The target was Sm protein F, from a eukaryote.

Target sequence: MDRSQRGSPLNPKPFLTMLTGQLVIVKLKWGMEYKGILKSFDSYMNIQIDGAEEWERGVLKGKLDGTILIRCNNMLYIRGAEENGA

Starting nanobody, numbered sequentially along the chain: EVQLVESGGGLVQAGGSLRLFCAASGFTFIIYLMAWLRQAPGKRREWVAYIDNGGSANYADSVRDRFTISRDNAKNTVSLQMNSLKPEDTAIYFCAAGLVGILDGEAPDDAFDHWGQGTQVTVSS

Modelled complex:
Amino acid sequence: MDRSQRGSPLNPKPFLTMLTGQLVIVKLKWGMEYKGILKSFDSYMNIQIDGAEEWERGVLKGKLDGTILIRCNNMLYIRGAEENGA
Amino acid sequence: EVQLVESGGGLVQAGGSLRLFCAASGFTFIIYLMAWLRQAPGKRREWVAYIDNGGSANYADSVRDRFTISRDNAKNTVSLQMNSLKPEDTAIYFCAAGLVGILDGEAPDDAFDHWGQGTQVTVSS
């Protein structure tokens, strides 16, 4: 068993709770980023982002009205945007 | 002022072991994901291991079962125990910190907010 004592799968629920209501950046597996307010998440780690901007390779590609759903299996990571200074 | 300071690098023969240390200051260490990444000459920087704020660790396949990441929240340090070293492990090793939740196992460079200066590890055959 190549991972018989693997650490727990990363469980970002406490982290997502901390970020709810905050500006976040979500990186998708194919390289797109969504920047917006984390509105909610569910027990499967799917998330809803309000007021999302769509970014690709540092270039704003568009702004989305309302709330979008991003499925967990499409995400590489979610991070807080206010810590991305400099 | 945020600082990440690596130490413990050096020259070691293949099959040997090293332990790297990273001392952190200037940010709230316990809420950050901490990671080690490495860059061999002429290659892109690649992630090696990371450990989240709850202590769960993940490893790149190339180092799985040889390297162990750990953190000490009381001392604001993270370490990387490297066993069974190979010449291909030769690289500059960087400590990094991000306020981030990684969901797909891989840790790309743009996930991290803070970086150390790096420490050289050289593995001779």

Nothing here was measured: every structure and every outcome is a computed prediction.

## Variant 1: L99N/F112E/D113K

L99N/F112E/D113K made the nanobody a poorer predicted binder than its parent, the starting sequence. Binder L99 had rested against target F15, D113 had formed a salt bridge with target R79, and F112 had grazed that arginine. Lysine at 113 would be expected to repel R79, but the variant could not be placed reliably, so the cause remained uncertain.

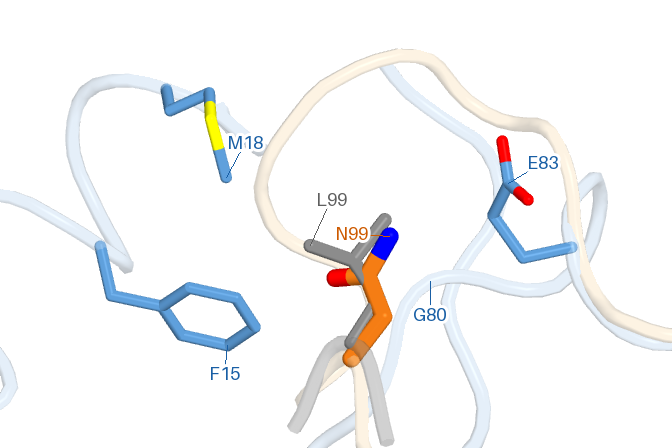
L99N laid onto the parent pose, with the old side chain gray, the new one orange, and target F15, M18 and G80 blue. Here and below, any dashes link polar atoms that lie close in one sampled model; the discussion ignores those that don't recur across predictions.

## Variant 2: D52F/N58Y/F112Y

With D52F/N58Y/F112Y, predicted binding deteriorated relative to the parent sequence. Binder D52 and F112 had only brushed target L10 and R79, respectively, and N58 had no lasting contact. No dependable pose emerged to explain the loss.

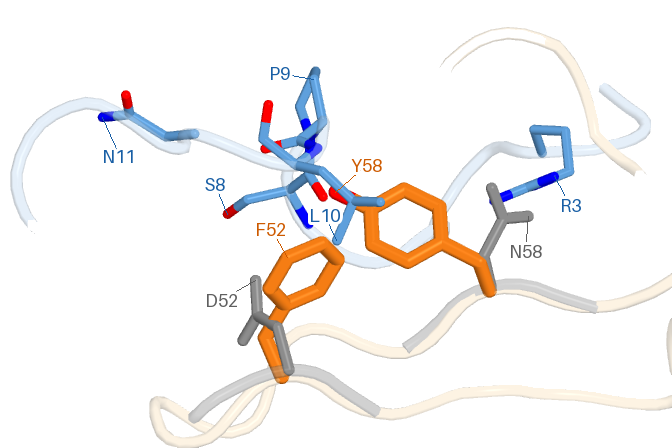
N58Y and D52F laid onto the parent pose, with target S8, P9, L10 and N11.

## Variant 3: A57T/L99P/G101Y

A57T/L99P/G101Y came out far ahead in the predictions and became the parent sequence. In CDR3, Y101 kept glycine's backbone hydrogen bond to target I78 and added packing against target P12, F15 and M45. Binder P99 gave up target F15 but lay against target G80, keeping that backbone bond, while T57 had no steady contact.

As the pose shifted, binder L103 traded target P12 for M45, L76 and Y77, and binder D104 lost its backbone bond to L76. Covering a hydrophobic patch with the tyrosine ring plausibly helped, although no mutation was tested alone.

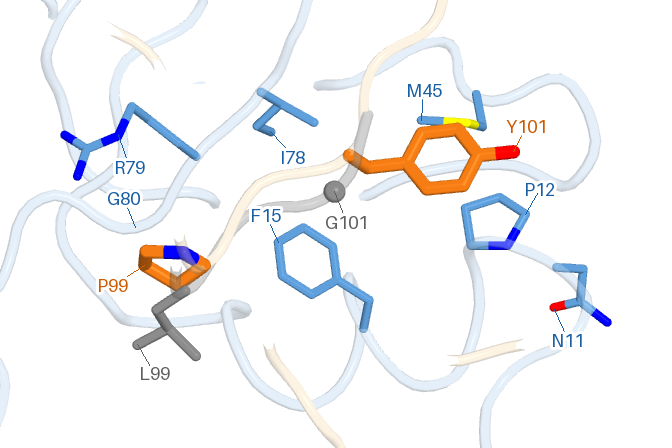
G101Y and L99P with target P12, F15, M45, I78 and G80.

## Variant 4: S56G

After S56G, the complex was predicted to form more readily, and the mutation was carried forward. The CDR2 serine had made no steady contact, whereas glycine lightly touched target S8, P9 and L10. In the adjusted pose, binder Y50 packed against L10 and binder D52 hydrogen-bonded to the backbone of target N11. Removing the side chain probably let CDR2 settle against this target loop.

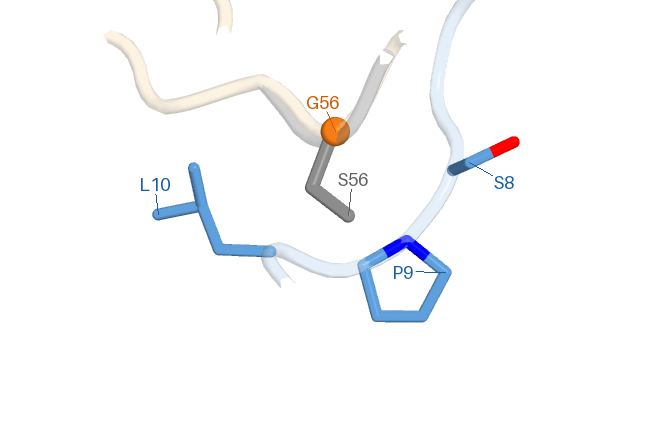
S56G beside target S8, P9 and L10, with the earlier binder laid onto the new pose.

## Variant 5: I31F/G56M/L103V

I31F/G56M/L103V left the binder inferior to the parent sequence in modelled binding. F31 met target M18 just as isoleucine had. The shorter V103 kept target M75 and L76 but no longer reached M45, C72 or Y77. Binder M56 found no stable partner, and Y50 and D52 lost their hold on the target's L10–N11 segment. Either set of losses could have mattered.

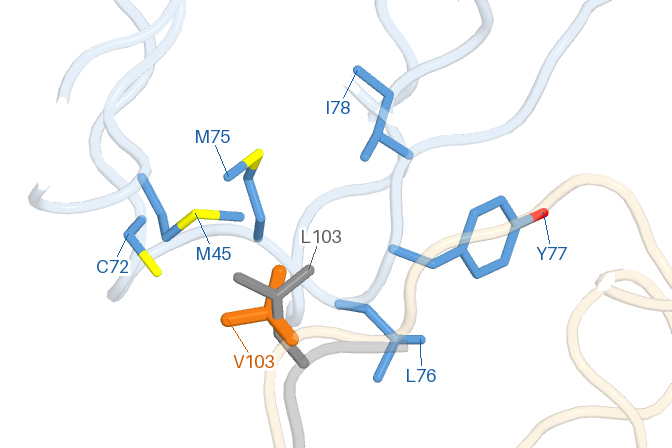
L103V with target M45, C72, M75, L76 and Y77.

## Variant 6: Y50V/G55L/G56Y

With Y50V/G55L/G56Y, computed binding deteriorated sharply. Valine lost the contact that binder Y50 had made with target L10. Binder L55 skimmed target Q5 to G7, and Y56 leaned on target R6. The shifted pose sacrificed the hydrogen bonds from binder D52 and T57 to the backbone of target N11 and S8, plus binder D110's salt bridge to target K27. The new contacts apparently could not compensate.

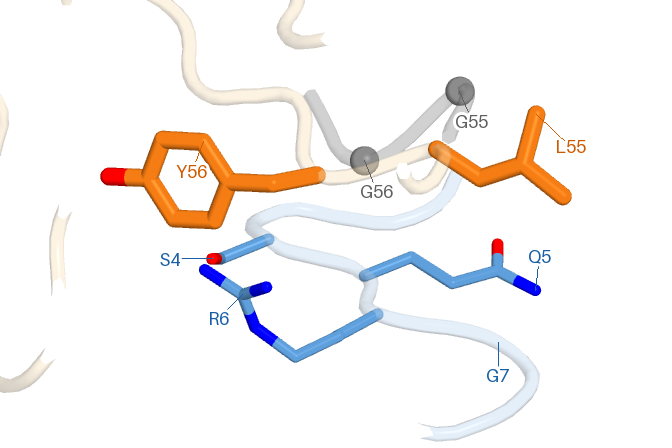
G56Y and G55L near target Q5, R6 and G7, with the earlier binder laid onto the new pose.

## Variant 7: P108D

P108D finished behind the parent sequence in the predictions. Proline had packed against target Y77, which aspartate hardly reached, and nearby binder D110 lost its hydrogen bonds to that tyrosine. In this pose, the mutation seemed to remove useful packing without finding a partner for the new charge.

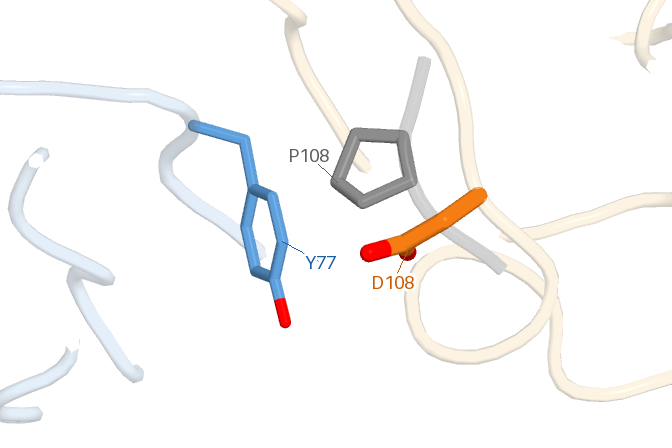
P108D beside target Y77.

## Variant 8: G55R/Y101R/L103F

After G55R/Y101R/L103F, the complex was expected to form far less readily. R101 kept target F15 and the backbone bond to I78 but lost P12 and M45, a nonpolar surface presumably ill suited to a charge. F103 added target I78 to leucine's contacts. In CDR2, R55 had no steady partner, while Y50 and D52 disengaged from the target's L10–N11 segment.

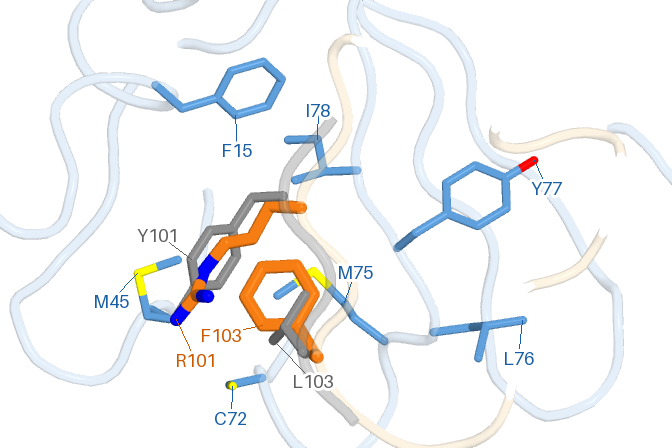
L103F and Y101R with target F15, M45, M75 and I78.

## Variant 9: G56I

G56I made the binder far inferior to the parent sequence in predicted binding. Isoleucine packed against target P9 and L10, which glycine had only grazed, but binder D52 and T57 lost their hydrogen bonds to the target backbone. This single mutation suggested that bulk at 56 disrupted a polar fit worth more than the added hydrophobic contact.

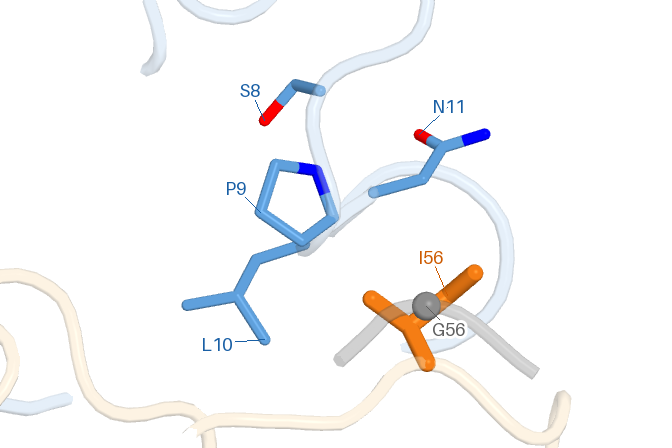
G56I with target S8, P9, L10 and N11.

## Variant 10: Y50R/G56E/D110E

With Y50R/G56E/D110E, modelled binding fell steeply. R50 lost tyrosine's contact with target L10. E56 lay against target P9, and binder D52 and T57 again lost their bonds to the loop. E110 kept a hydrogen bond to target Y77 but lost the salt bridge to target K27 while staying near the target's negative E33. Conserving the charge did not conserve the interaction in this shifted pose.

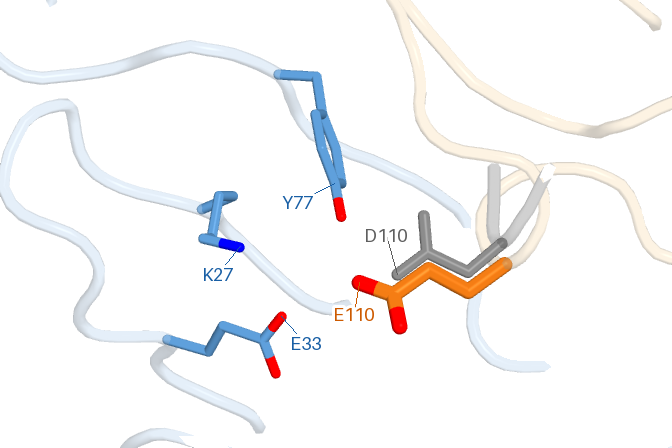
D110E with target K27, E33 and Y77, the earlier binder laid onto the new pose.

## Variant 11: N53S/Y101L/L103I

N53S/Y101L/L103I was predicted to trail the parent sequence. Binder position 53 made no steady contact before or after. L101 retained target P12 and F15 and exchanged M45 for L16 and I78, while binder I103 lost target C72 and Y77. Both kept their backbone bonds and stayed hydrophobic, so side-chain shape may have made the difference.

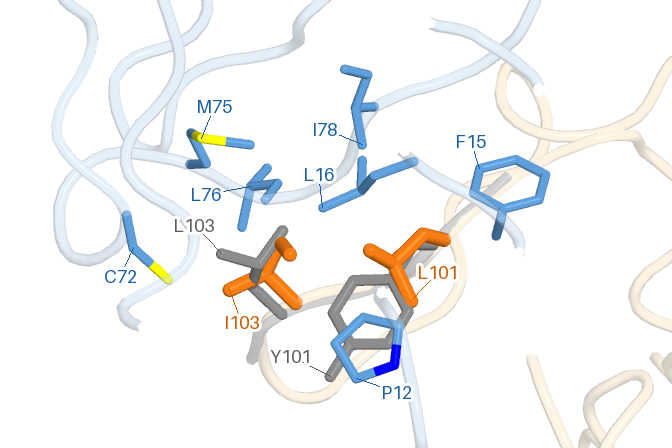
Y101L and L103I with target P12, F15, L16, M75 and L76.

## Variant 12: N58K

After N58K, the complex was predicted to form about as readily as before, and the parent sequence was retained. Lysine packed against target L10, which asparagine had merely brushed, and binder F67 gained a backbone hydrogen bond to target R6. These additions brought no clear benefit.

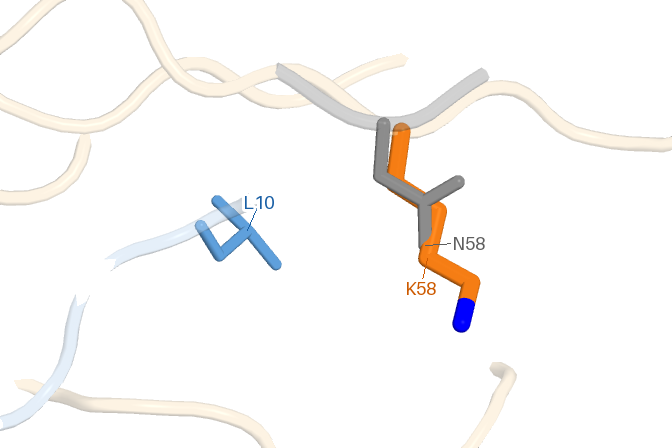
N58K beside target L10.

## Variant 13: G55E

G55E left the binder on par with the parent sequence in computed binding and was not adopted. Glutamate, like glycine, scarcely met target S8, and binder D110 lost a backbone hydrogen bond to target Y77 at no evident cost. Position 55 thus seemed to have room for a side chain.

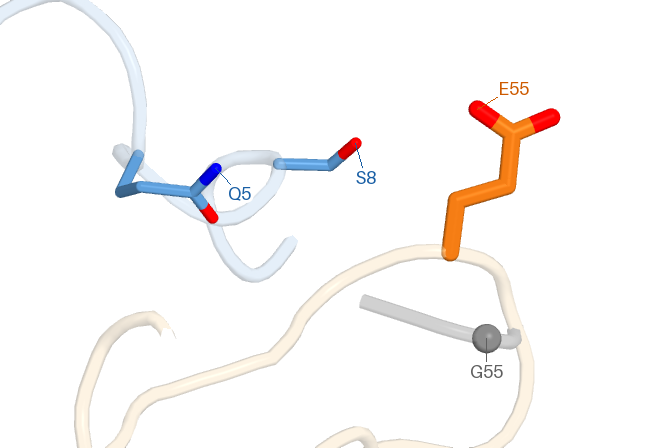
G55E with target Q5 and S8.

## Variant 14: G26H/G56W/A111D

With G26H/G56W/A111D, predicted binding deteriorated greatly. Binder position 26 stayed without a steady contact. W56 lay on target G7 and S8, the pose moved, and binder Y50, D52 and T57 lost interactions with that loop. D111 replaced alanine's packing against target Y77 with a negative charge near target E33. Both crowding and repulsion may have contributed.

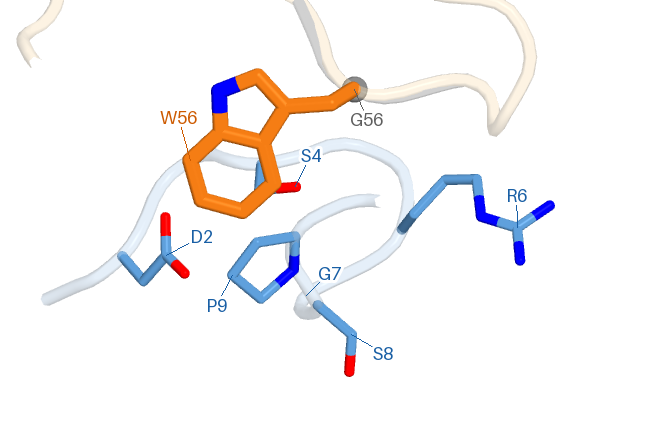
G56W near target G7, S8 and P9, with the earlier binder laid onto the new pose.

## Variant 15: F29S/N58K/P108D

F29S/N58K/P108D came out far ahead in the predictions, and all three mutations entered the parent sequence. Where proline had only packed against target Y77, D108 also hydrogen-bonded to it and formed a salt bridge with target K27. Binder K58 again lay against target L10. In the shifted pose, binder Y32 and P99 gained packing against target F15, and Y32 bonded to the backbone of target N11. Binder I31 left target M18, and L103 lost packing against target M45 and L76.

On their own, N58K had been neutral and P108D unfavorable. Position 29 had no steady target contact with either side chain, so F29S may have acted indirectly by reshaping CDR1, or the other two mutations may have cooperated.

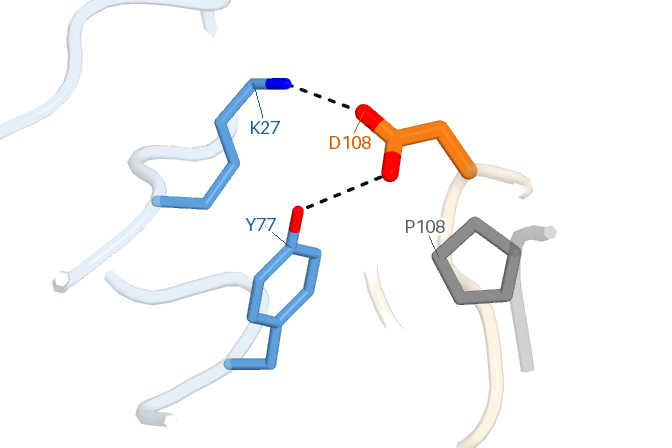
P108D with target K27 and Y77.

## Variant 16: K58F/F112E/D113H

After K58F/F112E/D113H, the complex was expected to form far less readily. The nanobody adopted a different pose, with F58 against target R71, and E112 and H113 hydrogen-bonded to target E54. Binder K58's packing against target L10 and D113's salt bridge to target R79 were gone. As in variant 1, removing that bridge was a plausible cause but was not isolated.

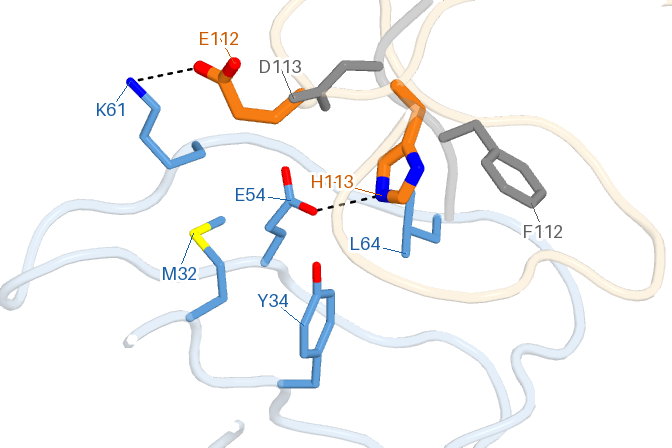
D113H and F112E with target E54 and L64, the earlier binder laid onto the new pose.

## What this target asked of a binder

The best predicted design was variant 15, far ahead of the start and carrying F29S/S56G/A57T/N58K/L99P/G101Y/P108D.

Final sequence: EVQLVESGGGLVQAGGSLRLFCAASGFTSIIYLMAWLRQAPGKRREWVAYIDNGGGTKYADSVRDRFTISRDNAKNTVSLQMNSLKPEDTAIYFCAAGPVYILDGEADDDAFDHWGQGTQVTVSS

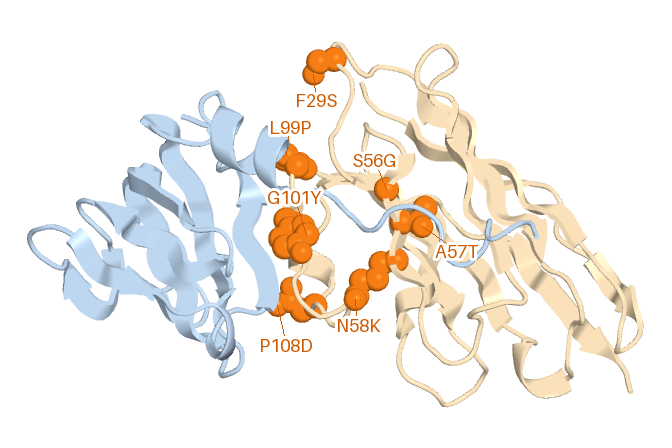
The whole final complex, with the target pale blue, the binder pale orange, and side chains that differ from the start as orange spheres.

The predictions favored a CDR3 that paired with the target's strand, through backbone bonds from binder 99, 101 and 103 to target G80, I78 and L76. The best design placed tyrosine at 101 over target L10, P12, F15 and M45, and leucine at 103 against target C72 and M75. Nonpolar binder residues V100, I102, A107 and A111 surrounded target Y77, while binder Y32 and P99 met target F15. Aspartates at binder 104, 108 and 113 matched target K29, K27 and R79, although D108 found its partner only alongside other mutations.

In CDR2, the predictions favored glycine at 56, which apparently let D52 and T57 bond to the backbone of the target loop while Y50 covered target L10. They disfavored every side chain tried at 56, even those that added packing. Less certainly, since these mutations came in groups, they argued against replacing binder Y50, Y101, L103 or D113, and against an acidic residue at 111, near target E33.